Fitting a nanobody to a bacterial SCP2 domain

How can a protein grip a surface made largely of methionines and other oily side chains, with charged and polar groups along its edge? Burying oily surface favors binding, but the shapes must match, and polar groups that give up water need new partners. That is the problem posed by this mostly helical site on a bacterial SCP2 sterol-binding domain-containing protein.

The target: MSTPKDIFETRIANKTANADLQKKINAVFRFDLSGPQGGTWIVDFKPGTAGVRQAPEQAQCTVGLTDTDFLAMLDGQMDPTRAFMSGKIKVTGEMMLAMKLGQLFQ

The starting nanobody: QVQLVESGGGLVQAEGSLRLSCLVSGDIFIYANVGWYRQAPGKQREFVARIGLFGIIKYADSVRGRFTISKDNSKKTLYLQMGSLQPEDTAVYYCRLEFGGVYWGQGTQVTVSS

Predicted starting complex, target first:
């Protein structure tokens, strides 16, 4: 059983260390997860500062959802487009950057 | 008001390649599930590939590894790069956009000869 914290600090952190992904994405994302296993994570793909931090920093693109919806999305149990349309996912900031997030969720 | 116009179809020999394009009129292209379906003569229209929010991509099993879907948001254009084409890939290929409602293009014919 993986928590959002485990996923951010292992799987996603490993991806931020990948130099090719840093070049492709070259942006900072914020994830605001509500719920008992929630929190605020910064996912930084900028060369030189890349990494994952649990901190309330500003980012170029912010994604908000519940902890359980985050896990459902990763498991393929929730379609992000339909979840966005129904209000389960809130995306703010540079919306075009959200299109690069699929690289994180493989 | 959303219109989808496919192009790039044609006749190609087996093992060949084609690239399909779908030009979409409207900014909802950026947020929508956009994808490709195909319909062979006498068969039901079937899913091929789609790309949605966050750039998450799904492929039908029959095309995984041979086809690549992508999009260019600035040009509002969806692409399907088709490689290792076989006669069973022969079909009319349709662009599909889903954002609340569903929108279809008129299709482009792909014919793969043996």
């Amino acid at each position: 059983m993986s928590t959002p914290k485990d996923i951010f600090e292992t799987r996603i952190a490993n991806k931020t260390a990948n130099a090719d992904l840093q070049k492709k994405i070259n942006a900072v994302f914020r994830f605001d997860l509500s719920g008992p296993q929630g929190g605020t994570w910064i996912v930084d793909f900028k060369p030189g500062t890349a990494g994952v931090r649990q901190a309330p920093e500003q980012a170029q693109c912010t994604v908000g959802l519940t902890d359980t919806d985050f896990l459902a999305m990763l498991d393929g149990q929730m379609d992000p487009t339909r979840a966005f349309m129904s209000g389960k996912i809130k995306v703010t900031g540079e919306m075009m950057l959200a299109m690069k997030l699929g690289q994180l969720f493989q | 008001q959303v219109q989808l116009v496919e192009s790039g179809g044609g006749l190609v020999q087996a093992e060949g390649s084609l690239r399909l394009s779908c030009l979409v009129s409207g900014d909802i292209f950026i947020y929508a599930n956009v994808g490709w379906y195909r319909q062979a003569p006498g068969k039901q229209r079937e899913f091929v590939a789609r790309i949605g929010l966050f750039g998450i991509i799904k492929y039908a099993d029959s095309v995984r590894g041979r086809f690549t879907i992508s999009k260019d948001n600035s040009k509002k254009t969806l692409y399907l790069q088709m490689g290792s084409l076989q006669p069973e890939d022969t079909a009319v290929y349709y662009c599909r956009l889903e954002f609340g409602g569903v929108y279809w293009g008129q299709g482009t014919q792909v014919t793969v000869s043996s």

Every structure and outcome here is computed, and none has been tested at the bench. Residues are numbered sequentially along each chain, not by an antibody scheme. Each round makes swaps in the nanobody and compares the result with the reference, the best design so far.

In CDR2, G55 forms a backbone-to-backbone hydrogen bond with the target's M99. What does G55→T do? Predicted affinity is lower, and the complex cannot be modelled reliably. Threonine's branch close to the backbone may sit badly at this spot.

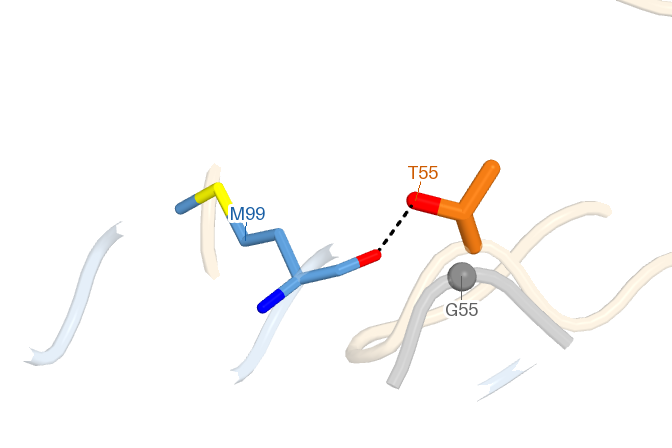
G55→T near the target's M99, with the old residue in gray, the new one in orange and the target in blue. Only one of the repeated predictions is pictured each time, with dashes for its possible hydrogen bonds; some don't hold up in repeat predictions, and the text doesn't count them.

Next door, F54 lies among the target's M73, P80, I89, V91, A98, L101 and F105, its backbone bonded to G102. How does F54→N fare? It is expected to be a much weaker binder, with no dependable placement. A small polar amide is probably a poor filling for an oily pocket.

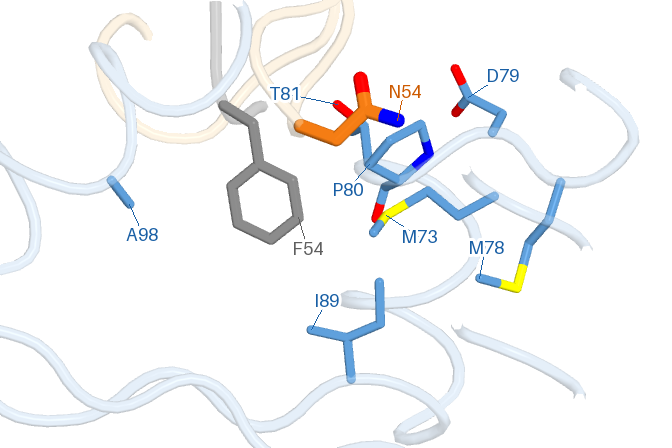
F54→N laid onto the earlier pose, with target residues including M73, P80, I89 and A98.

A32 in CDR1 only grazes the target's T81. What follows from A32→H + F54→W, enlarging both it and the pocket residue? Predicted affinity is far lower, and the binding geometry is uncertain. Tryptophan may be too large, though the histidine could also be responsible.

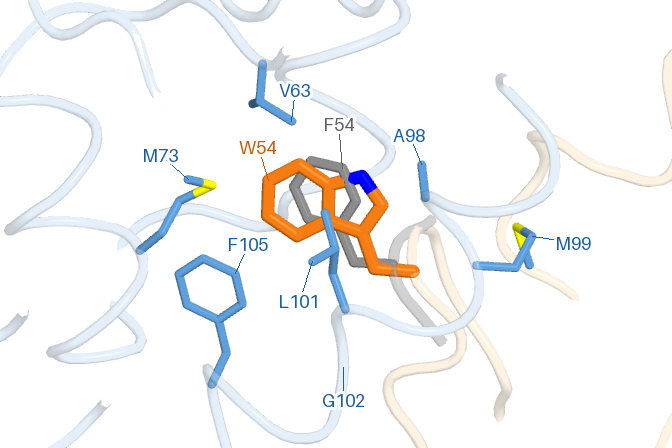
F54→W with target residues including V63, M73, L101 and F105.

N33 hydrogen-bonds to the target's D79 and T81. What if the pocket swap comes with a lysine here, in N33→K + F54→W? This is expected to hurt badly, and no reliable complex emerges. Tryptophan is the shared suspect, but it is never tried alone, and lysine may disrupt the asparagine's bonds.

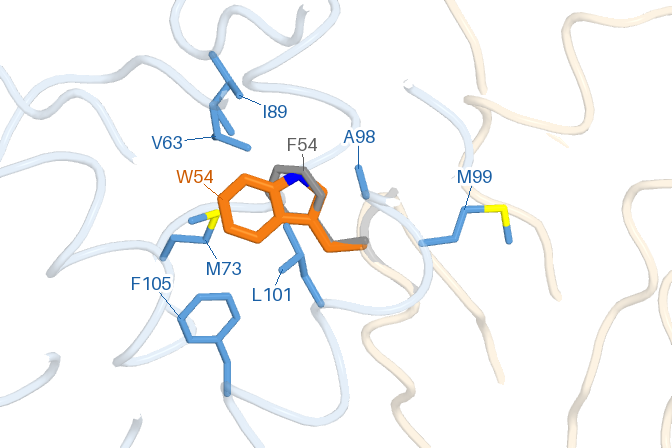
F54→W with target residues including M73, I89, A98 and L101.

Y31 in CDR1 rests against the target's M95, and F99 in CDR3 against its M85. What comes of Y31→L + F99→L? Predicted affinity is about the same, so the reference stays. The leucines keep both contacts and L31 adds the target's F84, while the binder's R96 ends up near the like-charged target R82. Neither ring seems essential.

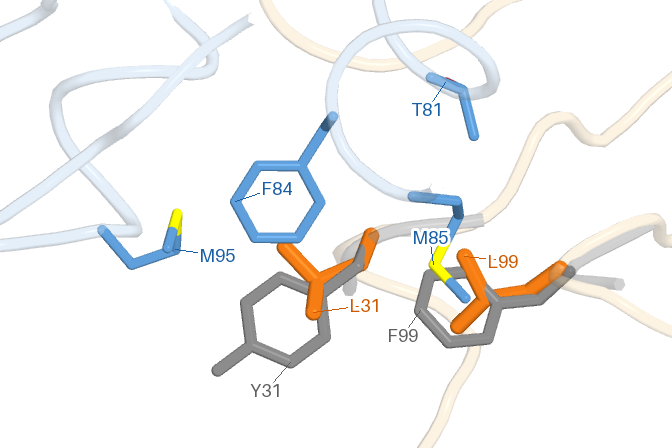
Y31→L + F99→L with the target's T81, F84, M85 and M95.

I56 in CDR2 lies against the target's P80 and F105. With Y31 still on the target's M95, how does Y31→I + I56→V compare? It is expected to be a stronger binder and becomes the reference. I31 meets F84 and M95 and makes a backbone hydrogen bond to T81, while V56 only skims P80, F105 and Q106. The new bond may contribute, but the swaps cannot be judged separately.

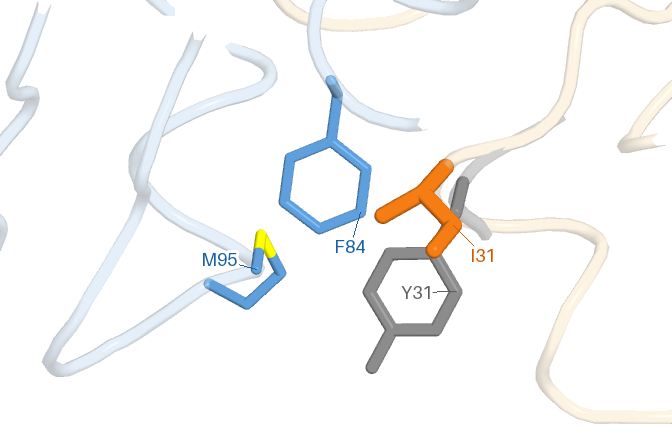
Y31→I with the target's F84 and M95.

L53 in CDR2 contacts the target's P80, T81 and F84, with a backbone hydrogen bond to T81. What is the effect of L53→F? Predicted affinity is higher, and the swap is kept. F53 retains that bond and F84 while reaching M96, A98 and M99, and the binder's F54 gains T81 and F84. I31 loses its bond and its hold on F84 and M95, so the ring's broader oily coverage apparently outweighs that cost.

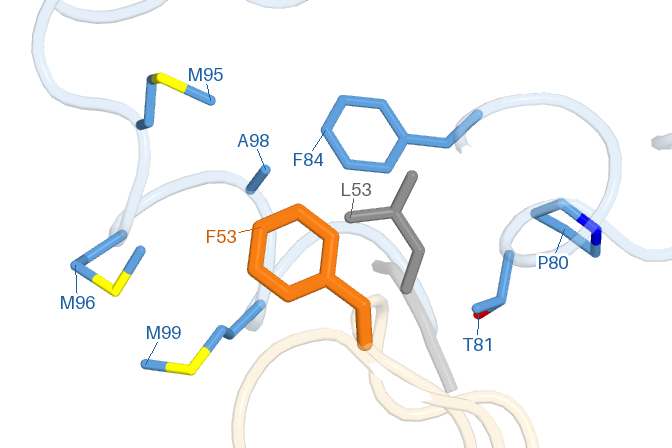
L53→F with target residues including F84, M96, A98 and M99.

F54 now touches the target's T81 and F84 as well as the pocket around I89, V91 and L101. What does adding a hydroxyl, F54→Y, do? A much weaker binder is expected, and its position is unresolved. The hydroxyl probably finds neither room nor a polar partner.

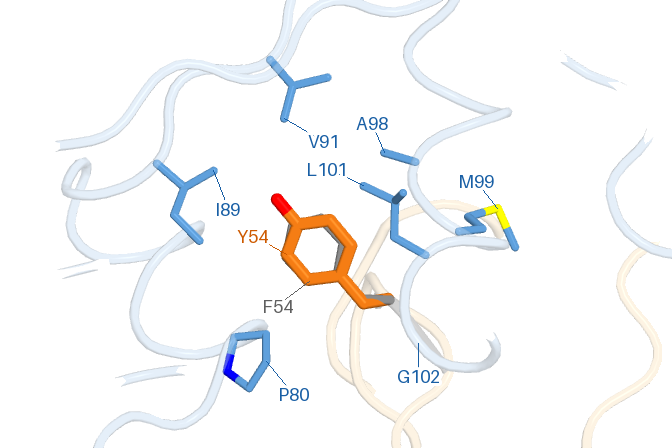
F54→Y with target residues including I89, V91, A98 and L101.

A32 still brushes the target's T81, and N33 bonds to D79 and T81. How does A32→Q + N33→V turn out? Predicted affinity is far lower, with no trustworthy arrangement of the chains. Valine cannot make the amide's hydrogen bonds and glutamine may crowd the loop, so either could be the cause.

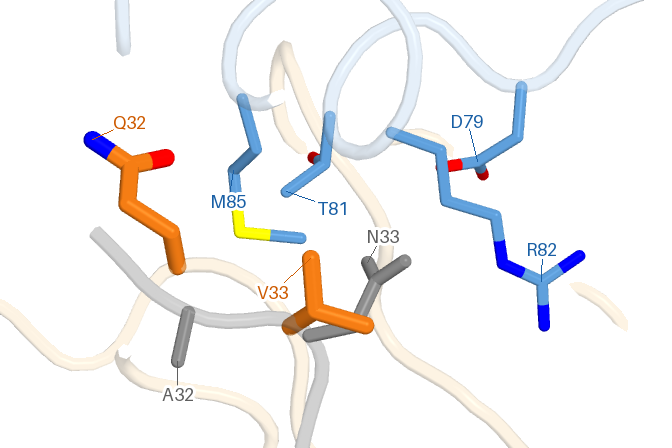
A32→Q + N33→V laid onto the earlier pose, with the target's D79, T81, R82 and M85.

G52 in CDR2 makes only faint contact with the target's T81. Where does G52→S lead? It is expected to hurt greatly, and the complex is poorly defined. So light a contact does not explain this; perhaps the loop needs glycine's small size or backbone freedom.

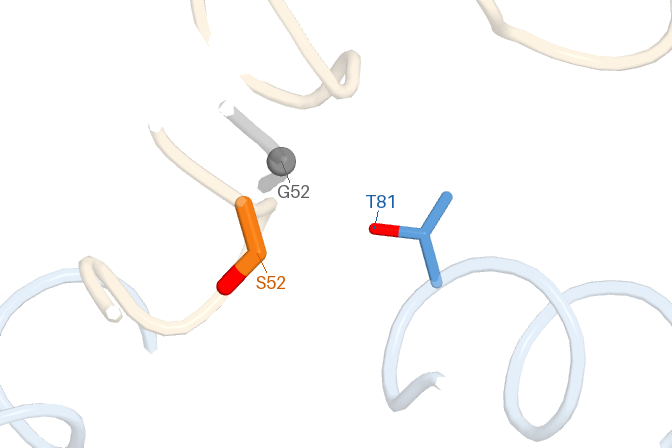
G52→S beside the target's T81.

F53 spreads across the target's F84, M96, A98 and M99. What happens with a different ring, F53→H? Predicted affinity is much lower, and no convincing placement is found. Histidine is smaller and more polar, which likely suits this greasy patch poorly.

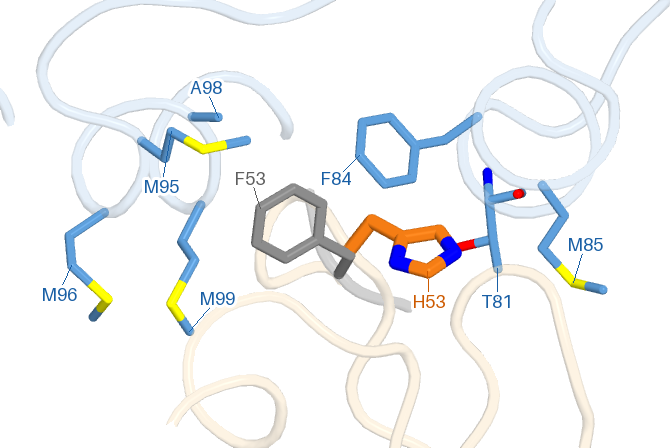
F53→H with target residues including F84, M96, A98 and M99.

In CDR3, E98 lies along the target's R82 and forms a salt bridge with it. What does E98→Y bring? The design is expected to be a far weaker binder. Y98 merely brushes T81 and R82, and the binder's N33 loses its bonds to D79 and T81. Extra contacts from I30 and F53 apparently cannot replace this polar network.

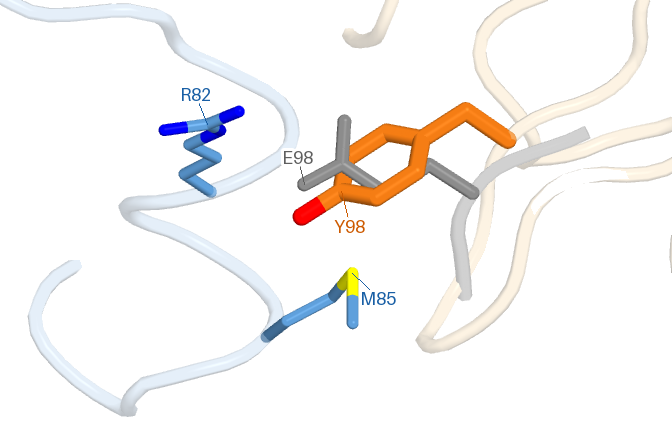
E98→Y with the target's R82 and M85.

G55 by now lightly touches the target's M99, G102 and Q106. How does G55→R do? Predicted affinity is essentially unchanged, and the reference stands. R55 lies against M99, so a side chain can fit here, perhaps more easily when long and flexible.

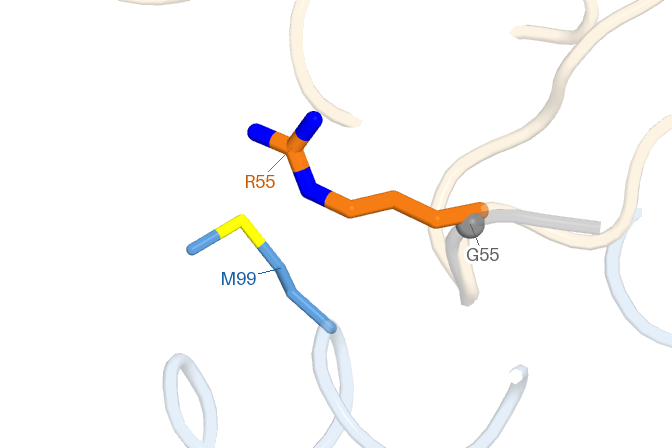
G55→R beside the target's M99.

F99 still leans on the target's M85. What results from removing its side chain, F99→G? The swap is expected to help and is carried forward. G99 hardly reaches M85, but the binder's I31 now meets it. Glycine may make room for that contact or relax CDR3.

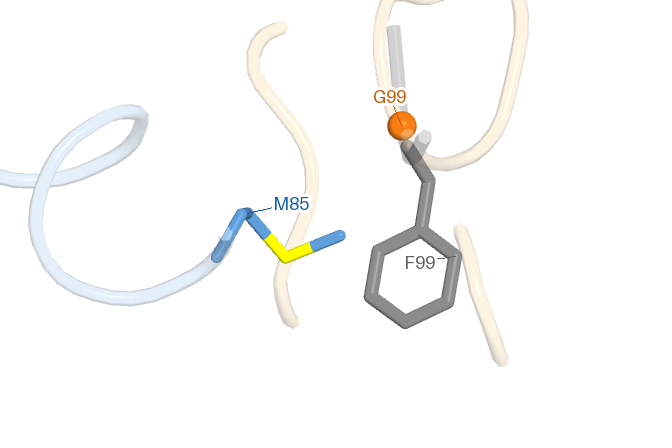
F99→G beside the target's M85.

I28 in CDR1 grazes the target's M85, and G55 its M99, G102 and Q106. What about I28→M + G55→A? Predicted affinity is lower. M28 and A55 only brush M85 and M99 respectively, and the contacts do not reveal why the pair falls behind.

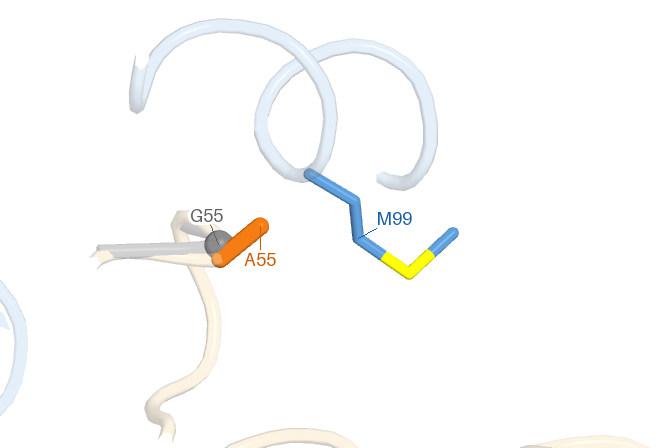
G55→A beside the target's M99.

R50 in CDR2 forms a salt bridge with the target's D79 but sits near its positive R82, while G100 in CDR3 skims M85. How does R50→N + G100→Y compare? It is expected to be a stronger binder and is the new reference. N50 has no lasting target contact, and Y100 settles against M85. Relief of charge repulsion, the added packing or both may outweigh the lost bridge.

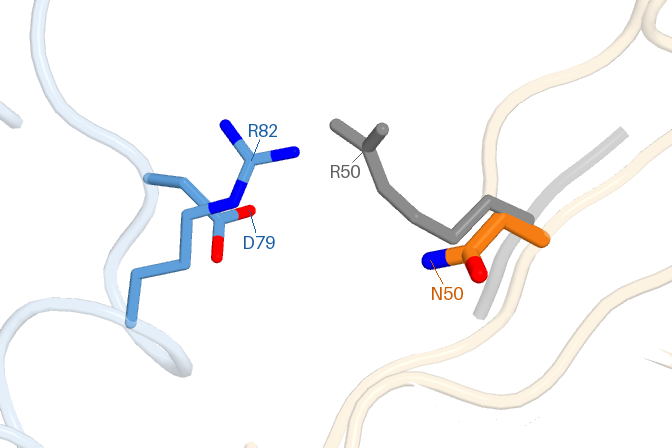
R50→N with the target's D79 and R82.

F53 continues to cover the target's F84, M96, A98 and M99. What does F53→L do in this changed setting? Predicted affinity is far lower. L53 returns to P80, T81 and F84, and the binder's F54 gains M73 but loses T81 and F84. I31 and N33 regain hydrogen bonds to T81, which seem to be worth less than the ring's reach.

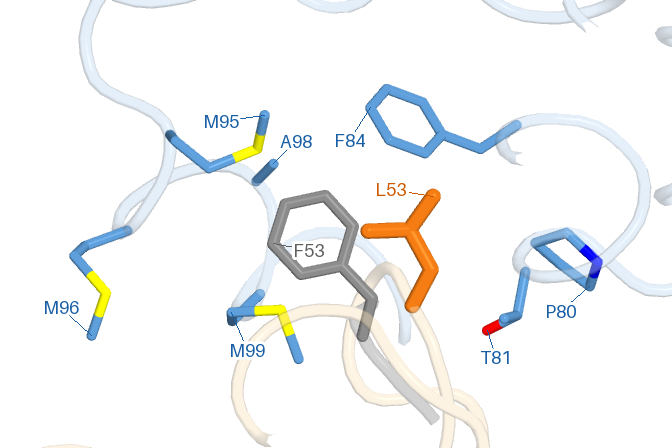
F53→L with target residues including P80, F84, M96 and M99.

F54 occupies its pocket, and G55 grazes the target's M99 and G102. What is the result of F54→L + G55→M? The pair is expected to hurt severely. L54 keeps P80, A98, F105 and the G102 bond but no longer reaches I89, V91 or L101. M55 meets M99, while the binder's F53 loses M96 and M99. An underfilled pocket is plausible, though the methionine may share the blame.

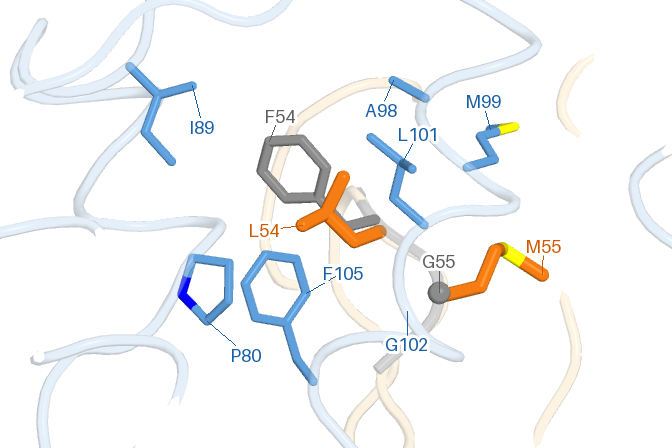
F54→L + G55→M with target residues including P80, I89, M99 and L101.

V56 touches the target's F105 and Q106, and F53 the patch from F84 to M99. How does F53→L + V56→I fare? A much weaker binder is expected. I56 keeps F105 without Q106, and L53 again retreats to P80, T81 and F84. Leucine alone already caused a large predicted loss, and isoleucine does not rescue it.

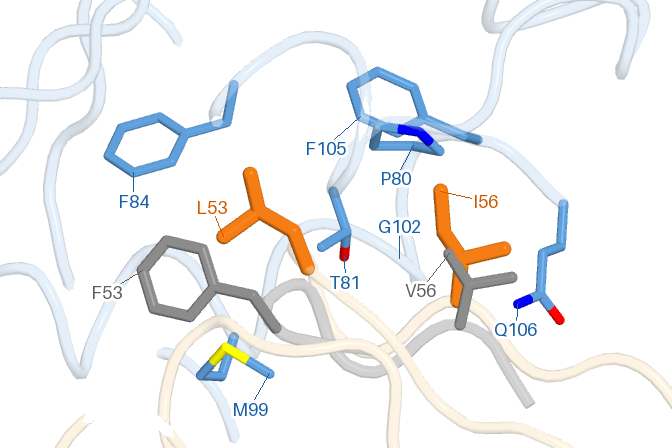
F53→L + V56→I with target residues including P80, F84, F105 and Q106.

The best design overall carries Y31→I + R50→N + L53→F + I56→V + F99→G + G100→Y. Its predicted affinity is far higher than the starting nanobody's, and its interface is modelled with confidence.

Its sequence: QVQLVESGGGLVQAEGSLRLSCLVSGDIFIIANVGWYRQAPGKQREFVANIGFFGVIKYADSVRGRFTISKDNSKKTLYLQMGSLQPEDTAVYYCRLEGYGVYWGQGTQVTVSS

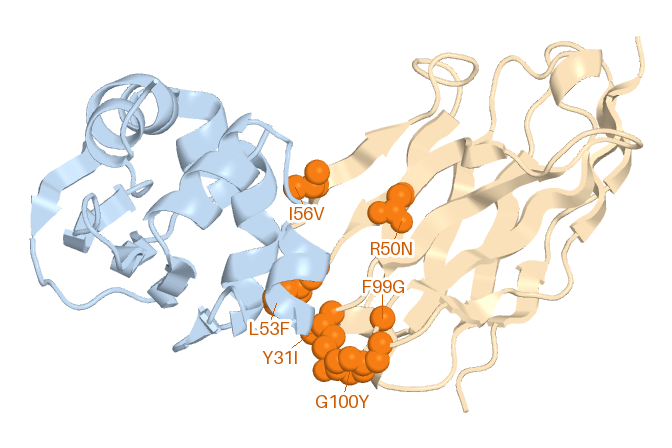
The final complex, with the target in pale blue, the nanobody in pale orange and side chains that differ from the start as orange spheres.

For this target, the predictions favor neighboring phenylalanines in CDR2. F54 fills the pocket lined by the target's P80, I89, V91, A98, L101 and F105, and F53 covers F84, M96, A98 and M99, while their backbones bond to G102 and T81 respectively. At the polar edge, they favor an acid at binder position 98 facing R82, and the retained N33 bonding to D79.

Around this core, the favored design sets I30 on the target's M96, I31 on F84 and M85, Y100 on M85, and V56 and the backbone of I57 by Q106. Glycine is preferred at binder position 99, and a neutral residue at 50 works in combination with Y100. The predictions argue against polar or differently sized residues at 54, leucine or histidine at 53, replacing G52 or the acid at 98, and threonine at 55. Larger residues at 32 and changes at 33 also look risky, though they are only tried alongside other swaps.